# Editing a minibinder against ribosomal RNA large subunit methyltransferase H

The starting design is a 63-residue minibinder that lays its second and third helices against ribosomal RNA large subunit methyltransferase H, from the Terrabacteria group.

Target sequence: MKIIAVGKLREPFWKAAQEEYAKRLQSFTTRLEIIEVSDEATPDDASPAQENIGRERESERILTKITPRDYVVALDGPRGKSLTSPAFAAHLETLLASSAATGFVFVIGGSLGLHENVIGRADLLLSFGMFTYPHQMMRVILLEQLFRAGKISTGQAYHK

Starting design: GSFDWEEGIERILAELDPDDPASRLYRLAAELLRRKEDMTDEEKNAEFRRIYAEYRAFKRANQ

The two are predicted to dock like this:
Amino acid sequence: MKIIAVGKLREPFWKAAQEEYAKRLQSFTTRLEIIEVSDEATPDDASPAQENIGRERESERILTKITPRDYVVALDGPRGKSLTSPAFAAHLETLLASSAATGFVFVIGGSLGLHENVIGRADLLLSFGMFTYPHQMMRVILLEQLFRAGKISTGQAYHK
Amino acid sequence: GSFDWEEGIERILAELDPDDPASRLYRLAAELLRRKEDMTDEEKNAEFRRIYAEYRAFKRANQ
């Protein structure tokens, strides 16, 4: 299982939160790899066209880490499907039972979001609700949701 | 003090739905700060100010 994220975690707390959830995920014996690709610097006065060029460059870097046989989940708030934690866990179980994919890849854009070349490649567009989360939070939210899915799948109580 | 990181996190949690993924992340932030034995209260407050700035940006993006 891979997570491909644009940019680095800049705040020590989000780094610590990522490490904590990555450690907790070990209880499910899941091989997890987190890959960071470079973000594009975007001036505050950038035009929509300039932002799209940067978005495309970031997304091209993401695509270099994906193979044709990967099942790709792109995290995209505006366009993604919102799933409850049990629904997400059930969906992952269904995918793991399938022999068609050789790996799962989760993709998180930077502040510019994801370009159409990644959206078009994705097998699933996922949203964690109605809010737009900062990219640093999104990575930690994904890890927490994967931990919850593992707890649900094994019958362990997580919530409360 | 004039700024208390624990009170600041409690205010964030009061503004969030308990079932929101962000609520669990800020509870984790409180847990991690409490466990930091090598940080003074002043250092923890400084760390929280950075977290709070991100929280405010998150709230603005969702108004």
């Amino acid at each position: 299982m891979k997570i491909i994220a644009v940019g680095k975690l800049r705040e020590p707390f989000w780094k610590a939160a990522q490490e904590e959830y990555a450690k907790r995920l070990q209880s499910f014996t899941t091989r997890l790899e987190i890959i960071e690709v470079s973000d594009e610097a975007t001036p505050d006065d950038a035009s929509p066209a300039q932002e799209n060029i940067g978005r495309e460059r970031e997304s091209e870097r993401i695509l270099t880490k994906i193979t044709p046989r990967d099942y790709v989940v792109a995290l995209d708030g505006p366009r993604g499907k919102s799933l409850t934690s049990p629904a997400f866990a059930a969906h992952l179980e269904t995918l793991l039972a399938s022999s068609a994919a050789t790996g799962f890849v989760f993709v998180i854009g930077g502040s510019l979001g994801l370009h159409e070349n990644v959206i078009g490649r994705a097998d699933l567009l996922l949203s964690f609700g109605m809010f737009t989360y900062p990219h640093q939070m999104m990575r930690v939210i994904l890890l927490e949701q994967l931990f919850r899915a593992g707890k649900i799948s094994t019958g362990q109580a997580y919530h409360k | 003090g004039s700024f208390d990181w624990e009170e600041g996190i409690e205010r964030i949690l009061a503004e969030l739905d308990p079932d929101d993924p962000a609520s669990r992340l800020y509870r984790l932030a409180a847990e991690l700060l409490r466990r930091k034995e090598d940080m003074t209260d002043e250092e923890k407050n400084a760390e929280f100010r950075r977290i709070y700035a991100e929280y405010r940006a998150f709230k603005r993006a969702n108004q």

Binder helix 2 covers a largely hydrophobic surface that includes target Trp14, Tyr21, Met137, Val140 and Ile141. Helix 3 runs past target Glu11 and Phe13 to the target loop spanning Phe131 to Pro134.

All structures and effects here are computed, and none is confirmed by experiment. Each round makes one edit to the reference, the best binder design so far.

## Round 1: Arg50

Is arginine 50 to phenylalanine positive, negative or null for predicted affinity?

Result: Negative, most likely. In helix 3, Arg50 forms a salt bridge with target Glu11, which phenylalanine cannot do. The variant has no reliable placement on the target, so that explanation is only an inference.

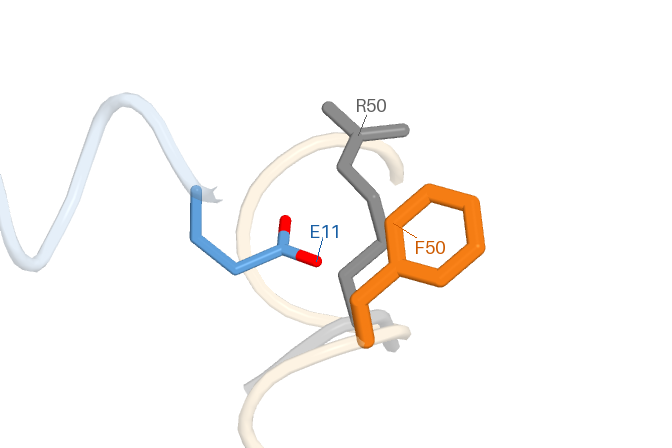
Arginine 50 (gray) to phenylalanine (orange), with target Glu11 (blue). Only one of the repeated predictions is pictured each time, with dashes for its possible hydrogen bonds; the text counts only contacts that most of the models share.

## Round 2: Asp20

Is the predicted effect of aspartate 20 to glutamate on affinity positive, negative or null?

Result: Strongly negative. From a binder loop, Asp20 rests against target Phe131 and hydrogen-bonds to target Tyr133. Glutamate keeps the charge, yet the modelled complex becomes uncertain, suggesting that side-chain length matters here.

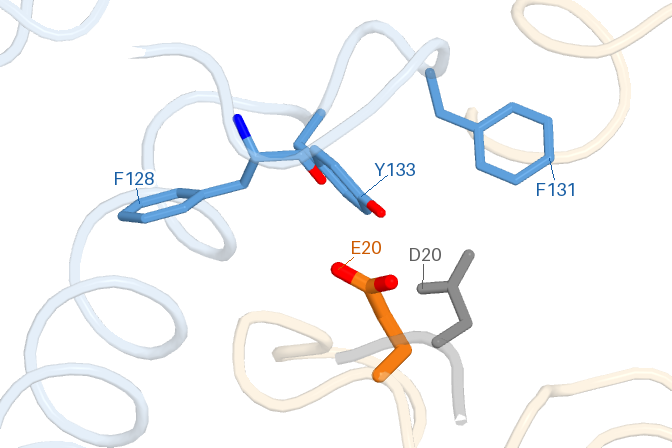
Aspartate 20 to glutamate, overlaid on the reference pose, with target Phe128, Phe131 and Tyr133.

## Round 3: Glu54

What does glutamate 54 to glutamine do to the modelled strength of the complex?

Result: Nothing notable, so the reference stays. Glu54, in helix 3, hydrogen-bonds to target Trp14 and Gln136 but lies near the like charge of target Glu11. Glutamine removes that repulsion and keeps the Trp14 bond while losing the one to Gln136. These changes may cancel.

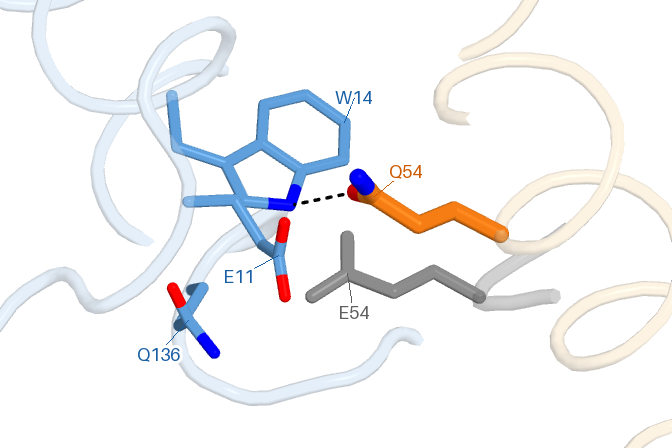
Glutamate 54 to glutamine, with target Glu11, Trp14 and Gln136.

## Round 4: Leu32

How would you rate leucine 32 to valine for predicted affinity: positive, negative or null?

Result: Negative, most likely. Leu32 reaches from helix 2 to target Ala16. Valine is shorter and less suited to a helix, which may be why the variant finds no clear binding position.

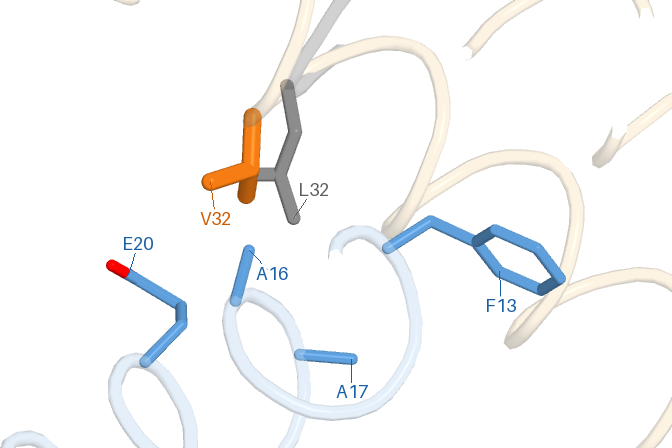
Leucine 32 to valine, with target Phe13, Ala16, Ala17 and Glu20.

## Round 5: Asp20

Is the expected effect of aspartate 20 to valine on affinity positive, negative or null?

Result: Strongly negative. Valine's side chain cannot hydrogen-bond to target Tyr133, and the binder's placement is again uncertain. Taken with round 2, this suggests the loop needs a residue both short and polar.

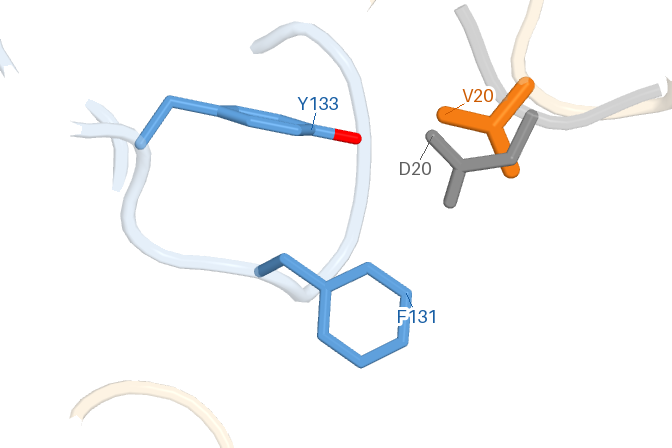
Aspartate 20 to valine, overlaid on the reference pose, with target Phe131 and Tyr133.

## Round 6: Arg24

What does arginine 24 to tyrosine do to the predicted strength of the complex?

Result: Weakens it. Arg24, in helix 2, forms a salt bridge with target Glu144, despite sitting close to target Arg148. Tyrosine yields no dependable structure of the complex. The bridge is probably worth more than relief from the neighbouring positive charge.

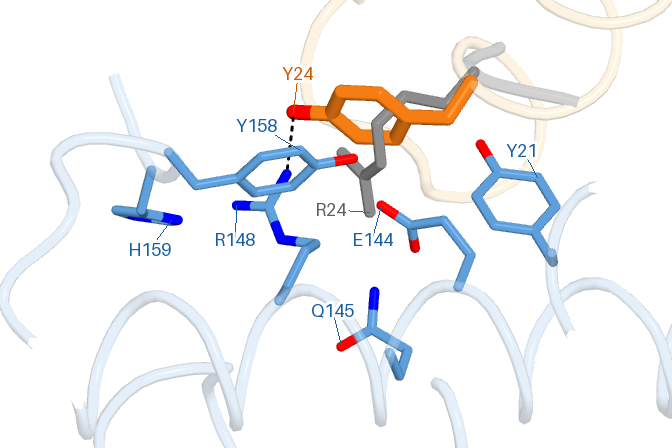
Arginine 24 to tyrosine, with target residues including Tyr21, Glu144 and Arg148.

## Round 7: Glu54

Does glutamate 54 to serine rate as positive, negative or null for predicted affinity?

Result: Positive, most likely, and Ser54 joins the reference. Serine gives up the hydrogen bonds to target Trp14 and Gln136 and settles against target Phe13, as does binder Arg50. Binder Leu25 gains contact with target Glu144, while binder Phe58 loses target Thr132 and Pro134. Glutamine also removed the charge, without benefit, so serine's small size probably contributes.

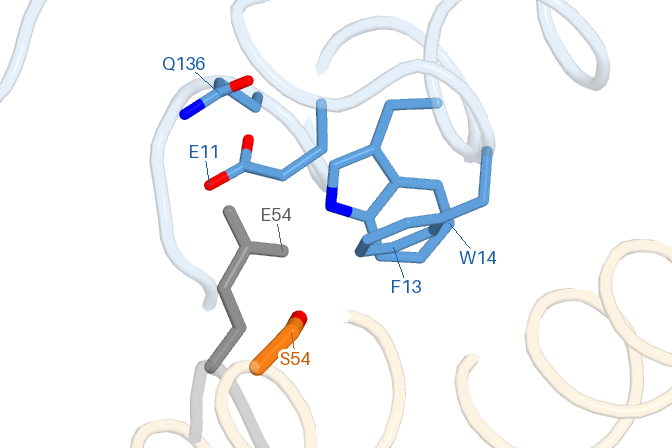
Glutamate 54 to serine, with target Glu11, Phe13, Trp14 and Gln136.

## Round 8: Tyr26

Is the computed effect of tyrosine 26 to isoleucine on affinity positive, negative or null?

Result: Strongly negative. Tyr26, in helix 2, lies against target Trp14 and Met137, whereas isoleucine makes no lasting contact. The binder's Glu47 also loses its hydrogen bond to the backbone of target Phe13. The aromatic ring seems to provide reach that isoleucine lacks.

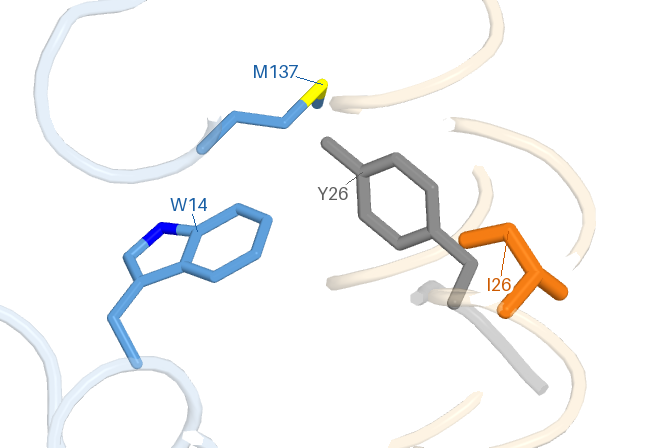
Tyrosine 26 to isoleucine, with target Trp14 and Met137.

## Round 9: Asn62

What does asparagine 62 to glutamate do to the expected strength of the complex?

Result: Weakens it greatly. At the end of helix 3, Asn62 touches target Phe131 and hydrogen-bonds to the backbone of target Thr132. The variant cannot be placed with confidence, perhaps because glutamate is longer and lacks asparagine's hydrogen-bond donor.

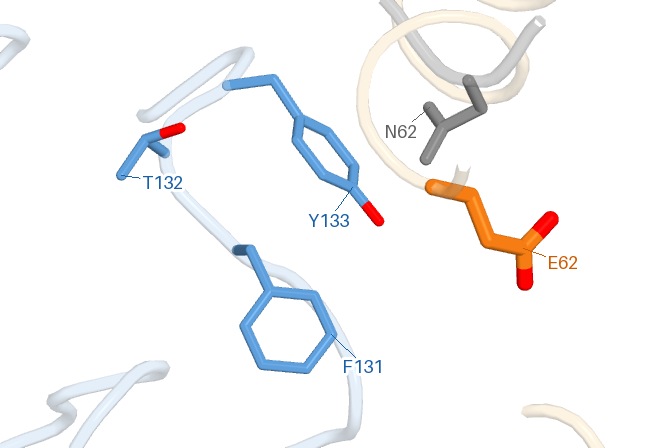
Asparagine 62 to glutamate, with target Phe131, Thr132 and Tyr133.

## Round 10: Leu28

How would you rate leucine 28 to proline for predicted affinity: positive, negative or null?

Result: Strongly negative, most likely. Leu28 sits mid-helix against target Ala17, Glu20 and Tyr21. With proline, no convincing complex emerges. Proline lacks the backbone amide hydrogen that a helix relies on, so it probably distorts helix 2 as well as removing packing.

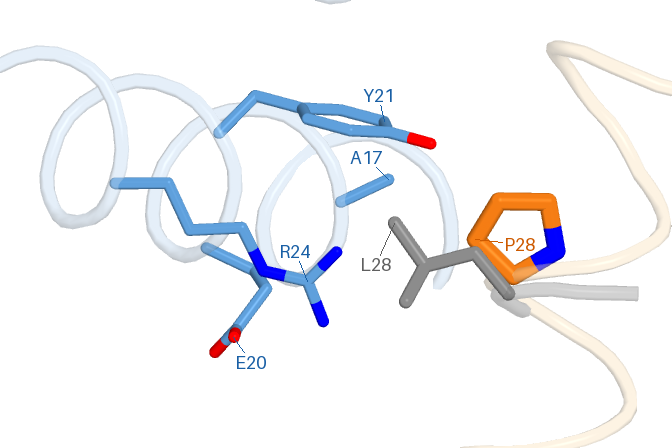
Leucine 28 to proline, overlaid on the reference pose, with target Ala17, Glu20, Tyr21 and Arg24.

## Round 11: Ile12

Is the predicted effect of isoleucine 12 to leucine on affinity positive, negative or null?

Result: Strongly positive, and the reference now carries Leu12 and Ser54. Neither side chain at this helix 1 position consistently touches the target, so contacts do not explain the gain. Leucine may suit the binder's own fold better.

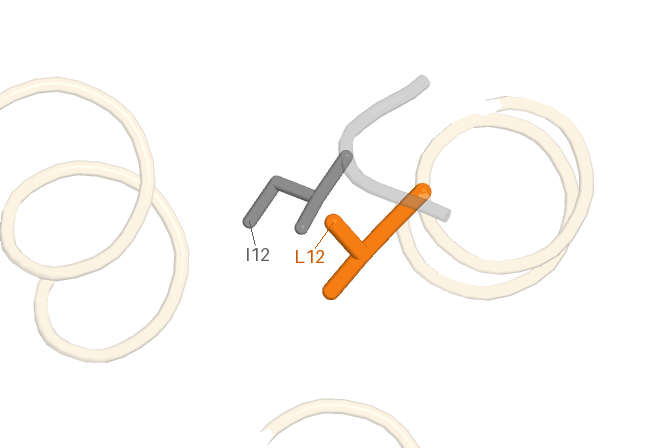
Isoleucine 12 to leucine, with no target residue near enough to draw.

## Round 12: Leu32

What does leucine 32 to methionine do to the modelled strength of the complex?

Result: Weakens it. Leu32 now meets target Ala16 and Glu20, and methionine does the same, leaving the loss unexplained by contacts. Its more flexible chain may cost more to hold in place.

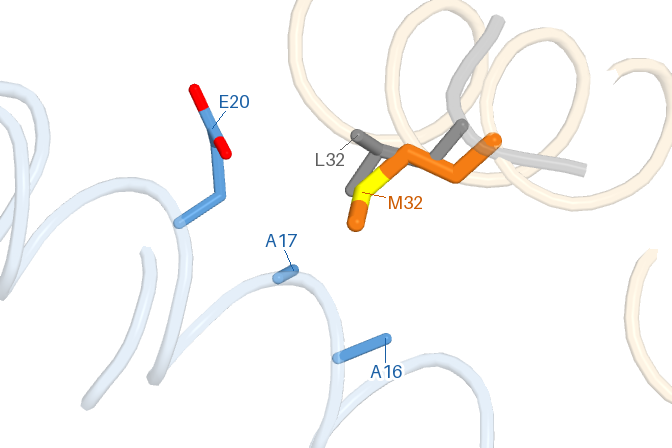
Leucine 32 to methionine, with target Ala16, Ala17 and Glu20.

## Round 13: Ile51

Does isoleucine 51 to alanine rate as positive, negative or null for expected affinity?

Result: Strongly negative, most likely. Both residues touch target Phe13 from helix 3, but alanine presumably covers much less of the ring. Binder Tyr26 and Leu33 gain contact with that residue, while binder Glu47 and Asn62 lose their hydrogen bonds to the target backbone.

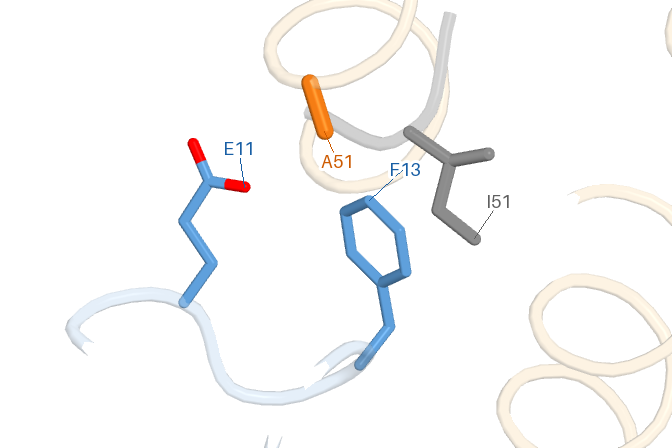
Isoleucine 51 to alanine, with target Glu11 and Phe13.

## Round 14: Leu25

Is the computed effect of leucine 25 to isoleucine on affinity positive, negative or null?

Result: Null, so the reference keeps leucine. Leu25, in helix 2, nestles among target Trp14, Met137, Val140, Ile141 and Glu144. Isoleucine, equal in size, trades Met137 for target Tyr21, apparently an even exchange.

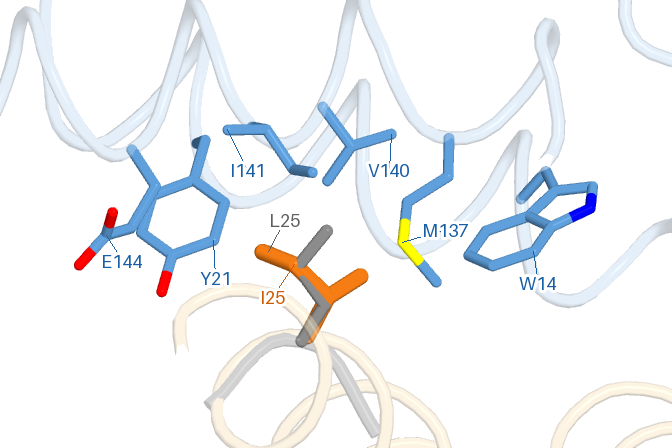
Leucine 25 to isoleucine, with target Trp14, Tyr21, Met137, Val140, Ile141 and Glu144.

## Round 15: Leu32

What does leucine 32 to tyrosine do to the predicted strength of the complex?

Result: Weakens it greatly. Tyrosine keeps target Ala16 but exchanges target Glu20 for Phe13, against which binder Glu47 no longer packs. The ring may be too bulky for a site that fits leucine.

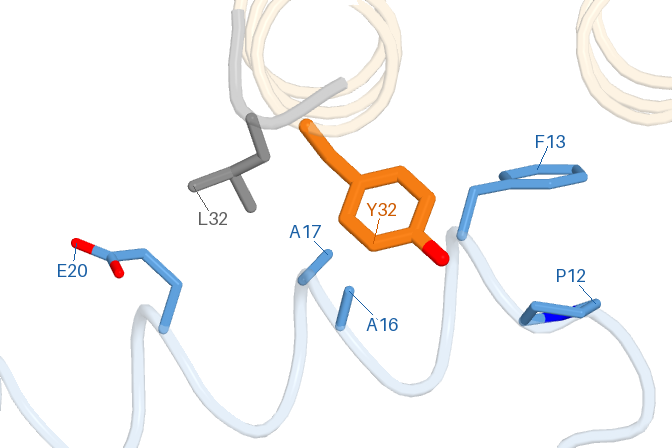
Leucine 32 to tyrosine, with target Pro12, Phe13, Ala16, Ala17 and Glu20.

## Round 16: Leu25

How would you rate leucine 25 to valine for predicted affinity: positive, negative or null?

Result: Positive, most likely, and Val25 enters the reference. Valine trades target Met137 for Tyr21, and binder Arg24 gains packing against target Glu144. Isoleucine made the same trade without benefit, so valine's smaller size may let helix 2 sit closer.

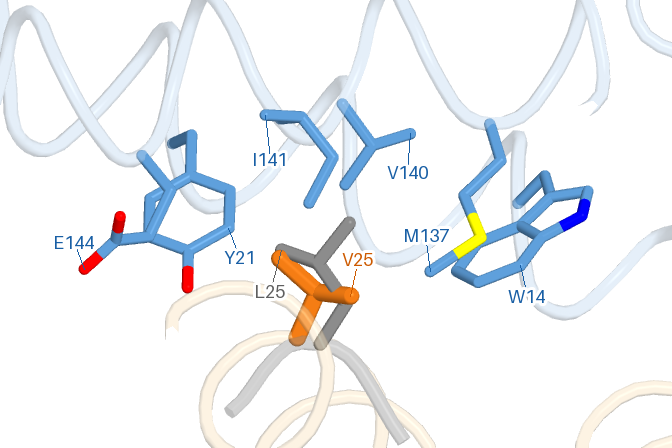
Leucine 25 to valine, with target Trp14, Tyr21, Met137, Val140, Ile141 and Glu144.

## Round 17: Pro21

Is the expected effect of proline 21 to alanine on affinity positive, negative or null?

Result: Null, and proline stays. At the start of helix 2, either residue only grazes target Ile141, Glu144 and Gln145, so this side chain probably adds little.

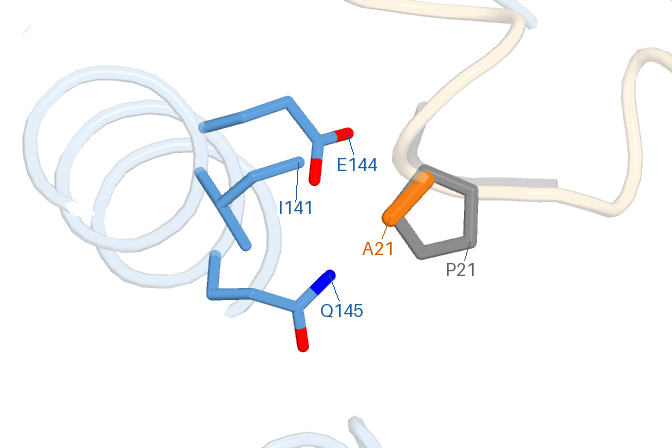
Proline 21 to alanine, with target Ile141, Glu144 and Gln145.

## The best design

The best design combines glutamate 54 to serine, isoleucine 12 to leucine and leucine 25 to valine. It ranks far above the start in predicted binding, and its interface is modelled with confidence.

Final design: GSFDWEEGIERLLAELDPDDPASRVYRLAAELLRRKEDMTDEEKNAEFRRIYASYRAFKRANQ

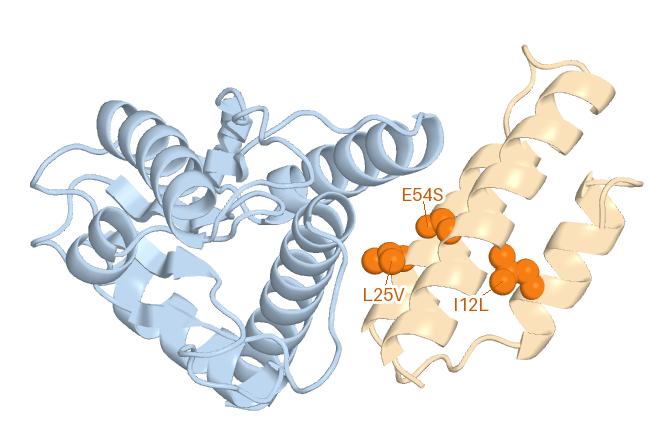
The whole final complex, with the target pale blue, the binder pale orange and side chains that differ from the start as orange spheres.

## What this target wants from a binder

On helix 2, the predictions favor hydrophobic side chains of particular sizes. Compact Val25 suits the patch around target Trp14, Tyr21, Val140 and Ile141, while aromatic Tyr26 reaches target Trp14 and Met137. Leu28 and Leu32 cover the target helix around Ala16 and Ala17, and positively charged binder Arg24 pairs with target Glu144.

On helix 3, they favor surrounding target Phe13 with bulky Ile51, small Ser54 and the long side chains of Glu47 and Arg50. Farther along, binder Phe58 meets the target loop at Phe131, and the neutral amide of Asn62 suits the backbone of target Thr132. They also favor Leu12 and Asp20 in the binder, although neither is a steady contact in the final complex.

The predictions argue against proline in the middle of helix 2, smaller side chains at binder positions 26 and 51, aromatic rings at 24 and 50, and glutamate at 62. Even conservative edits call for caution at positions 20 and 32, where every replacement tried lowers predicted affinity.